# Side-chain replacements in a nanobody against an AlpA family phage regulatory protein

The starting design was a 124-residue nanobody (VHH), modelled against a bacterial AlpA family phage regulatory protein. All structures and effects on binding described here were computed, not measured.

Target sequence: MSTTSIIPTPEQRLKILHVYGEKGDRLVREKERKYITTISRSTAWKLEKAGKFPRRKSLGAKSCGWLLSDLLYWINKK

Starting design: EVQVVESGGGLVQPGGSLRLSCAASGFNNSFDRRNVAWYRQAPGNQHERVAIIMPNGGELYRDSVKGRFTISRDNAKNTGYLQMNSLKSEDTAVYYCATLKTDAHIPQLLDMYWGQGTQVTVSS

Modelled complex:
Amino acid sequence: MSTTSIIPTPEQRLKILHVYGEKGDRLVREKERKYITTISRSTAWKLEKAGKFPRRKSLGAKSCGWLLSDLLYWINKK
Amino acid sequence: EVQVVESGGGLVQPGGSLRLSCAASGFNNSFDRRNVAWYRQAPGNQHERVAIIMPNGGELYRDSVKGRFTISRDNAKNTGYLQMNSLKSEDTAVYYCATLKTDAHIPQLLDMYWGQGTQVTVSS
Repeated sequence: MSTTSIIPTPEQRLKILHVYGEKGDRLVREKERKYITTISRSTAWKLEKAGKFPRRKSLGAKSCGWLLSDLLYWINKK
Repeated sequence: EVQVVESGGGLVQPGGSLRLSCAASGFNNSFDRRNVAWYRQAPGNQHERVAIIMPNGGELYRDSVKGRFTISRDNAKNTGYLQMNSLKSEDTAVYYCATLKTDAHIPQLLDMYWGQGTQVTVSS
């Protein structure tokens, strides 16, 4: 059973997006991620490596980012 | 006992600026742990989220206001703000401040308080 605390269910994703007035999920790139989470790039990297931050998703060669619902869930979990 | 009160609305020409304030009271020193959001509603439309500032200082904006509006908060004064620049006729609406807190595991347990709104009218 996977029980990692940073992985929301599909229902939790829809609900958290709705709370924040977002119509749907989207990938968030580094610049916007910093505005949303307020942590530095190096801090986010360290937390991700430690399993304490949402994992990046890749959209091909150099295109990557985080799901907005993952970031919002992470902010509200703590 | 809990109150949220908006102020700072008015009539302004296109291209003008307004600064809205959201005074919160009755939260027993917990304002800093709540999100502060601005919503707006024009006649005949559903209300829509304009901007939200989170307890960690993180911000989200509706795409149509990005670069023109800036949300902020002063936790010492239990107050949120929305600086609105480069106003357009499409920004005409009643603007509402909301304070909200949710549980990430049970997001439907939303604790939300709204003000009564302040009118913003952008017309020449």

Residues were numbered sequentially along each chain, without an antibody numbering scheme. The binder gathered N35 of CDR1 and I52, M54 and L60 of CDR2 around target Y20, a helix residue. Binder N56 and E59 formed hydrogen bonds along the target stretch from Y35 to T38, while CDR3 lay against helical residues including target K15, V19, Y73 and N76. In the framework, R49 made a salt bridge with target E22, and K66 sat near the similarly charged target R26.

Each candidate was made from, and compared with, the best design so far, called the parent.

## 1. N56W

Binder N56, in CDR2, hydrogen-bonded to the backbone of target I36 and T37 and, through its own backbone, to T38. Tryptophan here was predicted to destabilize the complex. The candidate could not be placed reliably; the bulky indole may have been hard to accommodate beside the target backbone.

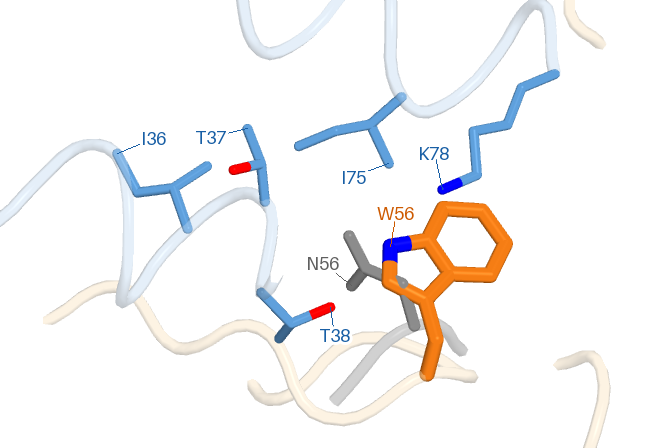
N56W beside target I36, T37, T38 and I75, with the old side chain in gray, the new one in orange and target residues in blue. Here and below, any dashes link polar atoms that lie close in one sampled model; the description keeps to bonds found in a majority of the models.

## 2. N56S/T102F

Serine shortened the hydrogen-bonding N56, while phenylalanine replaced CDR3 residue T102, which rested against target V19. The pair scored below the parent. No dependable binding geometry emerged, and either lost hydrogen bonds at 56 or crowding at 102 could have been responsible.

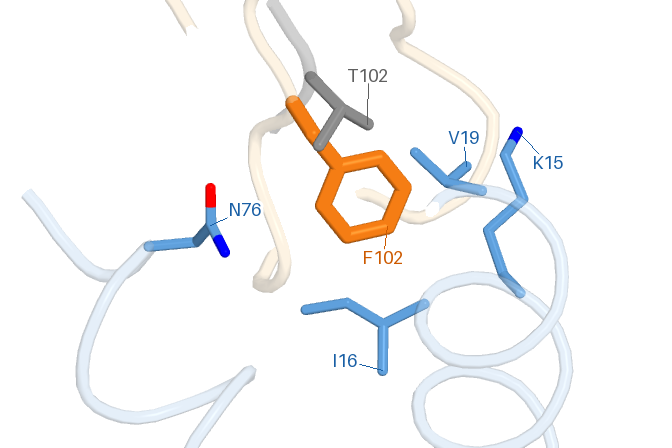
T102F with target K15, I16, V19 and N76.

## 3. N56Y/T102S

The same binder positions, facing target I36 to T38 and V19, received tyrosine and serine. Predicted binding was essentially unchanged, and the parent was kept. Y56 retained the bond to the target I36 backbone and lay against T37, T38 and I75, while S102 hydrogen-bonded to target Y20 and N76. These gains may have been offset by lost packing of binder M54 against target L72 and of binder L110 against V19.

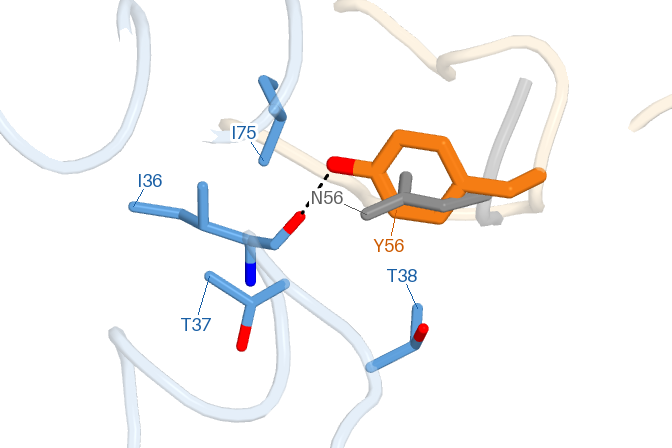
N56Y with target I36, T37, T38 and I75.

## 4. E59Y

Binder E59, in CDR2, held target Y35 through a hydrogen bond between their backbones. Its replacement with tyrosine gave a predicted gain, and this candidate became the parent. Y59 kept the bond and added side-chain packing against Y35. That aromatic contact probably outweighed losses elsewhere, including the bonds from binder R49 and N56 to the backbones of target Y20 and I36, respectively.

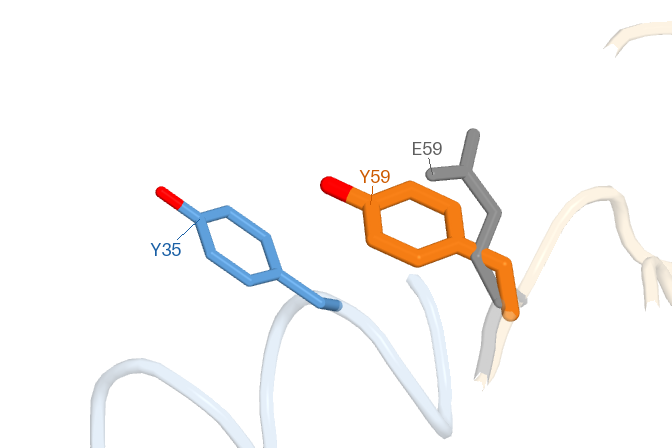
E59Y beside target Y35.

## 5. Y59W/P107M

Tryptophan replaced Y59 against target Y35, and methionine replaced CDR3 residue P107, which touched target K15 and I16. The candidate scored level with the parent and was not retained. W59 preserved the bond and the packing with Y35, suggesting that another ring could serve. M107 reached target Q12, I16, Y73 and N76, but this wider reach brought the pair no net benefit.

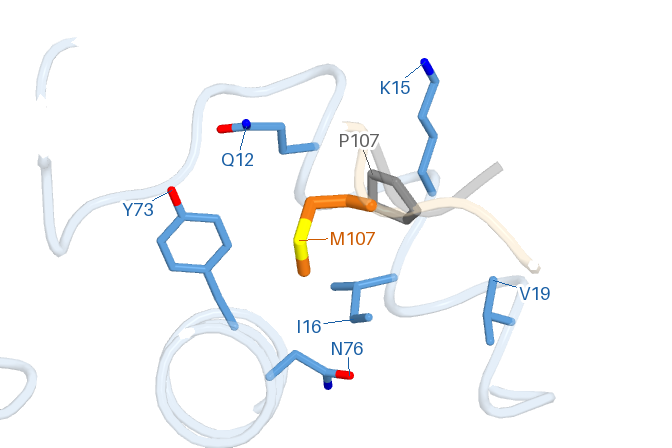
P107M among target Q12, K15, I16, Y73 and N76.

## 6. L60Y

Binder L60, in CDR2, nestled against target Y20 and I36 and was exchanged for tyrosine. A large predicted loss followed. The model found no trustworthy arrangement of the complex, plausibly because the long, rigid ring did not fit a space suited to leucine.

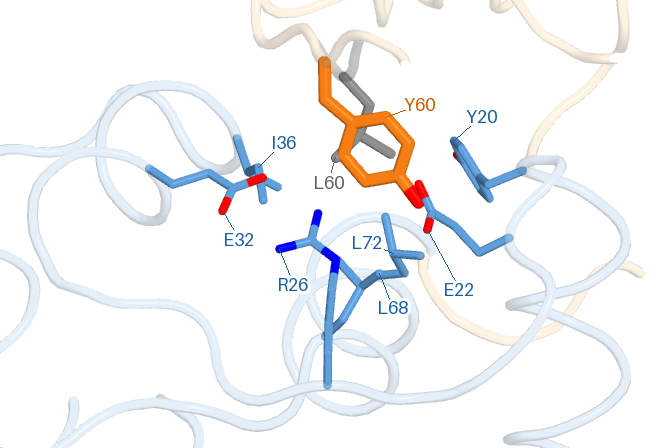
L60Y laid onto the parent's pose, with target Y20, E32, I36, L68 and L72.

## 7. Y59V/T102V

Valine replaced both Y59, which lay against target Y35, and T102, which touched target V19. By the model, the candidate was about as likely to bind as the parent, which stayed. V59 kept only the backbone bond, whereas V102 met target I16, Y20 and N76. Together with restored contacts from binder R49 and M54, this packing may have compensated for the missing ring.

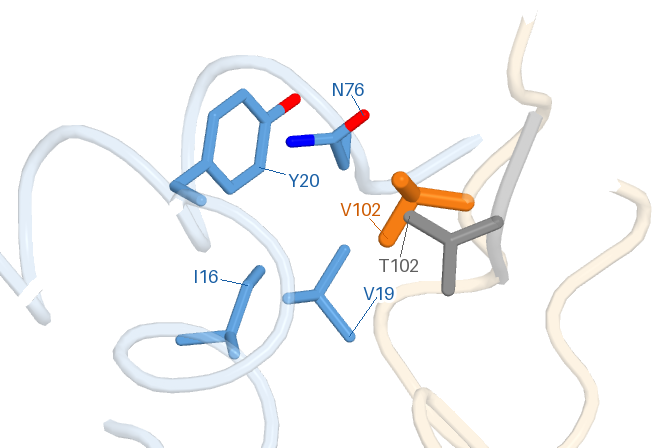
T102V with target I16, V19, Y20 and N76.

## 8. Y59L/P107D

Leucine took the place of Y59 beside target Y35, and aspartate that of P107 beside target K15 and I16. There was neither a predicted gain nor a loss, so the parent remained. L59 kept the backbone bond without the packing. D107 formed a salt bridge with target K15, and binder I106 took up contact with K15 and I16, perhaps balancing packing lost at target Y35, V19 and N76.

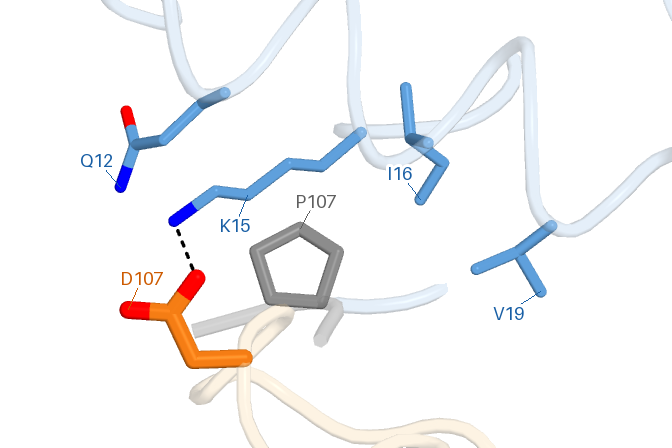
P107D with target Q12, K15, I16 and V19.

## 9. G57Y/H105T

Binder G57 in CDR2 only grazed target T38, and H105 in CDR3 used its backbone to hydrogen-bond with target Q12. With tyrosine and threonine in their places, the candidate scored about the same and was set aside. Y57 merely brushed target Y35 and T38, as T105 did S2, T3 and Q12. Both side chains therefore appeared peripheral.

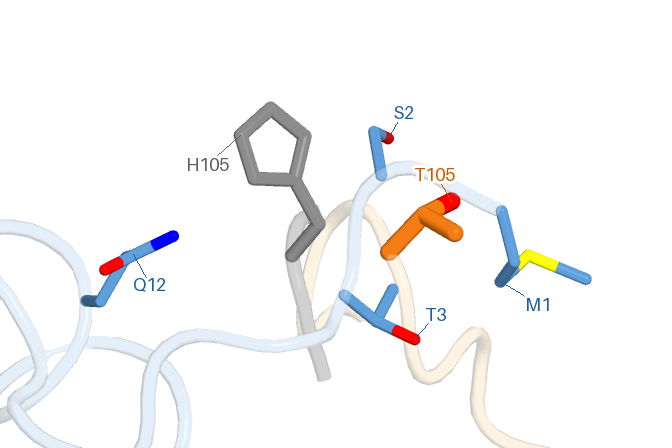
H105T near target M1, S2, T3 and Q12.

## 10. M54Y/Q108D

Tyrosine replaced M54, which contacted target Y20 and I75, and aspartate replaced CDR3 residue Q108, which touched target K15. This was a far poorer predicted binder, with no reliable placement. A rigid ring may have fitted badly where flexible methionine had sat, although the effect of Q108D could not be separated.

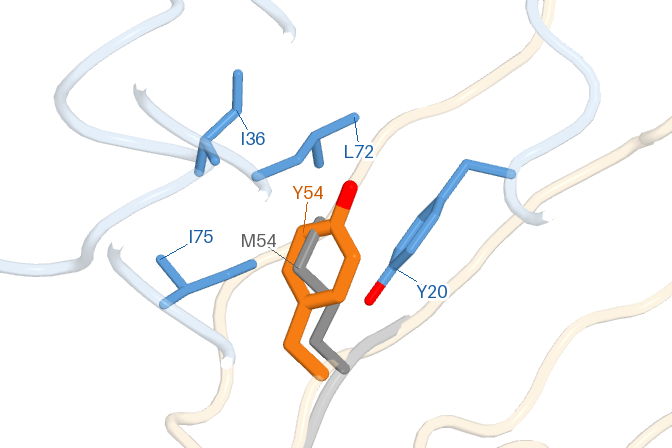
M54Y among target Y20, I36, L72 and I75.

## 11. L60F

Binder L60, against target Y20 and I36, was changed to phenylalanine. The replacement was predicted to destabilize the complex severely, and the binding geometry was uncertain. Since phenylalanine lacks the hydroxyl of tyrosine, the size or shape of the ring was the likely problem in both cases.

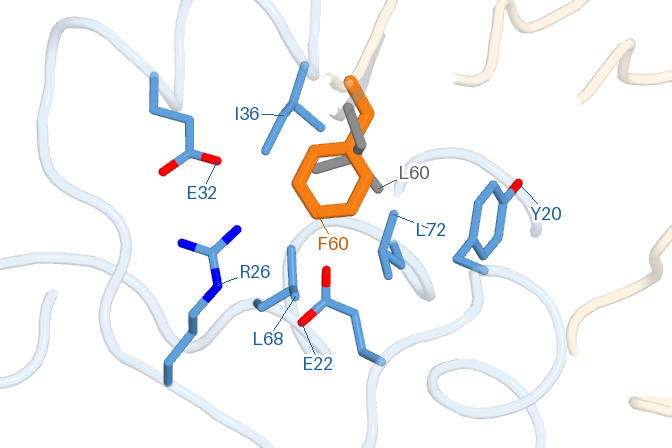
L60F among target Y20, I36, L68 and L72.

## 12. N56D/T102S

Aspartate replaced N56, which in this parent bonded to the target T37 backbone, and serine replaced T102 beside target V19. The candidate scored far below the parent and could not be positioned with confidence. T102S had appeared in the neutral candidate 3, so suspicion fell on aspartate, which adds a charge and cannot donate a hydrogen bond to a backbone carbonyl. The different parent and partner replacement left this inference tentative.

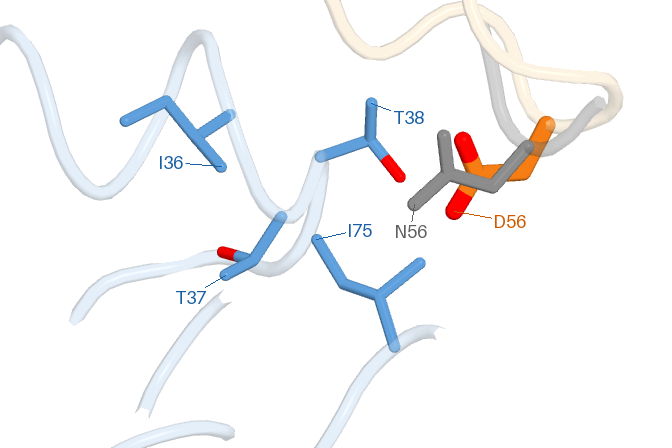
N56D laid onto the parent's pose, with target I36, T37, T38 and I75.

## 13. N35S/Y59N

Binder N35, which both touched and hydrogen-bonded to target Y20, became serine, and Y59, against target Y35, became asparagine. Binding was much less likely by the model, which settled on no clear arrangement. Each replacement shrank a side chain facing a target tyrosine, so lost packing at either site could have contributed.

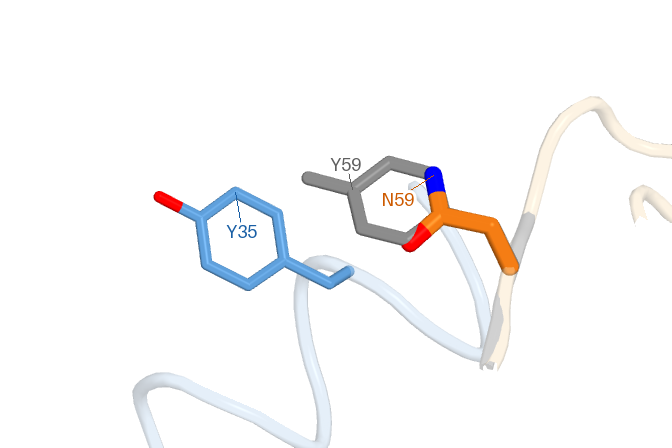
Y59N beside target Y35.

## 14. Y59A

Alanine alone replaced Y59, whose ring and backbone both engaged target Y35. The result was a predicted loss. A59 still made the backbone bond but no longer packed against Y35, supporting the view that the ring itself contributed in this parent.

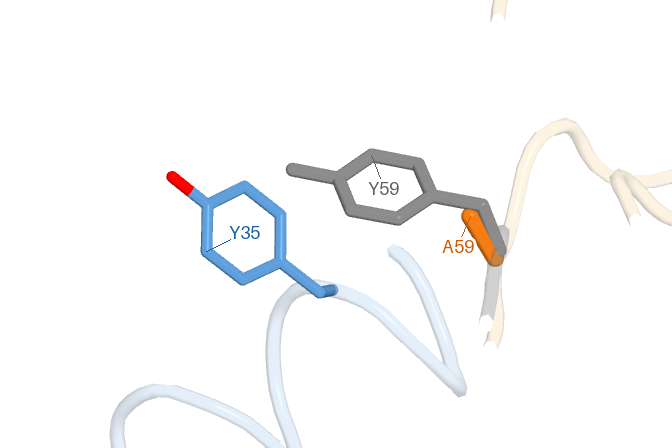
Y59A beside target Y35.

## 15. N35T/L60I

Threonine replaced binder N35 at target Y20, and isoleucine replaced L60 at target Y20 and I36. The pair made a much poorer predicted binder, whose contacts could not be assigned reliably. Both new side chains branch close to the backbone, which may have disturbed the fit around Y20, but neither was tested alone.

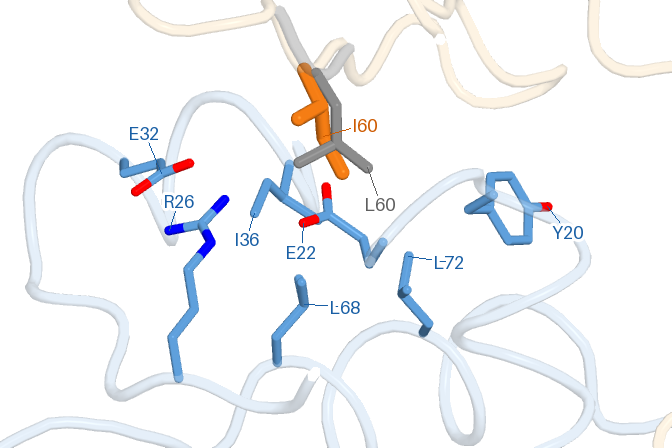
L60I among target Y20, I36, L68 and L72.

## 16. A104K/L109V

In CDR3, lysine replaced A104, which lay against target Y73, N76 and K77, and valine replaced L109, which had no consistent target contact. Together they were predicted to stabilize the complex, and the candidate became the parent. K104 hydrogen-bonded to the backbone of target K78, V109 met target V19, and the backbone of binder D103 gained a bond to target N76. Meanwhile, binder N35 and L60 lost contact with target Y20. Better anchoring of CDR3 plausibly explained the gain, though neither replacement could be credited alone.

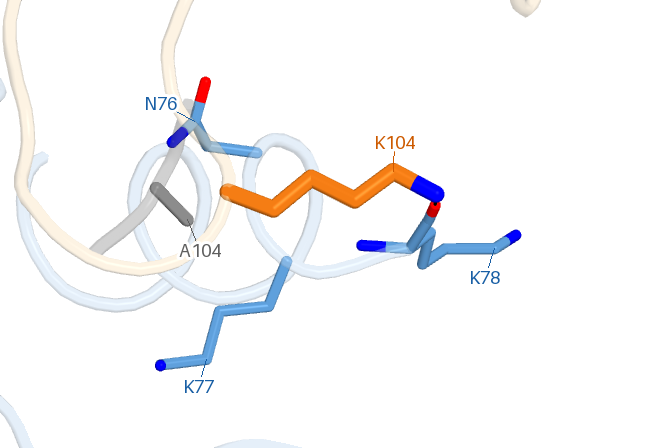
A104K with target N76, K77 and K78, the earlier binder laid onto the new pose.

## 17. K104T

Binder K104, bonded to the target K78 backbone, was exchanged for threonine. This candidate scored far below the parent. T104 made only glancing contact with target N76, K77 and K78, although binder L60 regained target Y20. Lysine thus seemed important in this parent, perhaps because its length and positive charge suited the carboxyl end of the modelled target chain.

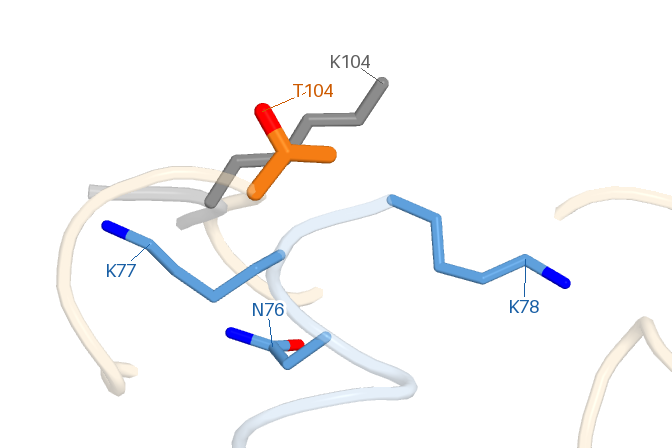
K104T with target N76, K77 and K78.

## 18. N56A/Y59T

Alanine replaced N56, which hydrogen-bonded to target T37 and T38, and threonine replaced Y59 against target Y35. The combination yielded a predicted gain and was carried forward as the parent. A56 scarcely reached T38, T59 kept only the backbone bond to Y35, and binder M54 lost contact with target I36. These contacts did not explain the improvement.

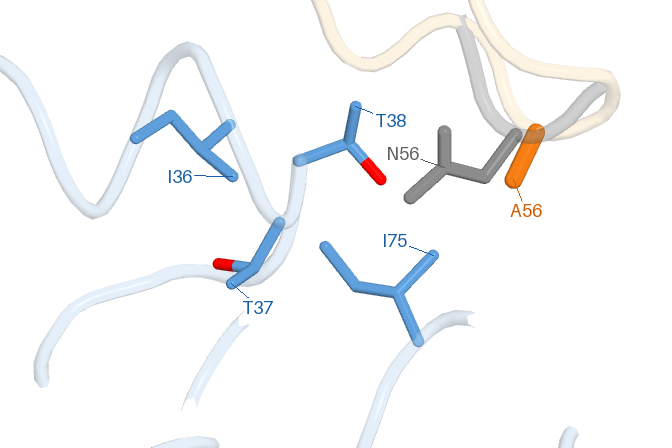
N56A with target I36, T37, T38 and I75.

## 19. L60F/V109E

Phenylalanine replaced L60, now against target I36 and L72, and glutamate replaced V109, against target V19. The predicted loss was large, and no credible placement was obtained. This agreed with the earlier aromatic replacements at 60, though a charge beside nonpolar V19 may have added to the cost.

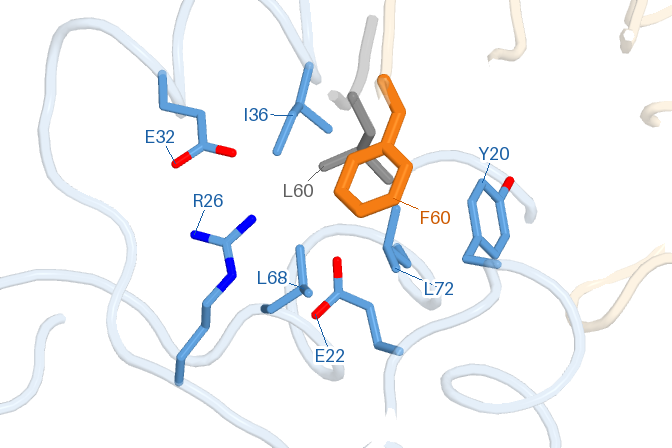
L60F with target Y20, E32, I36, L68 and L72.

## The final design and what the target favored

Candidate 18 was the best overall, differing from the start by N56A/Y59T/A104K/L109V. It was a far better predicted binder than the starting design, with moderate confidence in its modelled interface.

Final design: EVQVVESGGGLVQPGGSLRLSCAASGFNNSFDRRNVAWYRQAPGNQHERVAIIMPAGGTLYRDSVKGRFTISRDNAKNTGYLQMNSLKSEDTAVYYCATLKTDKHIPQVLDMYWGQGTQVTVSS

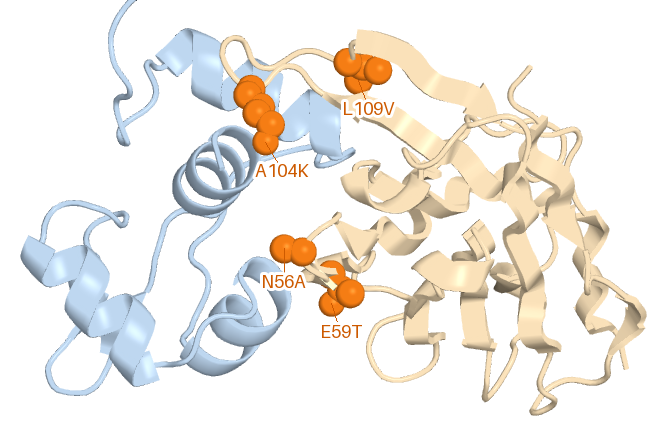
The whole final complex, with the target in pale blue, the binder in pale orange and side chains that differ from the start as orange spheres.

The predictions favored a nonpolar, nonaromatic CDR2 core, with binder I52 and M54 against target Y20, M54 also against I75, and L60 against I36 and L72. Framework R49 and K66 flanked it with salt bridges to target E22 and E32, although they and I52 were never varied. In CDR3, the preferred arrangement had a long lysine at 104 reaching target K78, compact T102 and V109 against target V19, and hydrogen bonds from T102 and the D103 backbone to target N76. Binder P107 covered target Q12, K15, I16 and Y73, though methionine and aspartate were tolerated there in paired replacements.

Binder position 59 supplied a backbone bond to target Y35, and its preferred side chain depended on context: tyrosine scored above glutamate and alanine, yet threonine was favored together with alanine at 56.

The predictions argued most clearly against aromatic rings at binder position 60, threonine in place of K104 and, less strongly, tryptophan at 56. M54Y, Q108D, N56D, Y59N, L60I, V109E and replacements of binder N35 also warranted caution, but their large predicted losses arose only in pairs.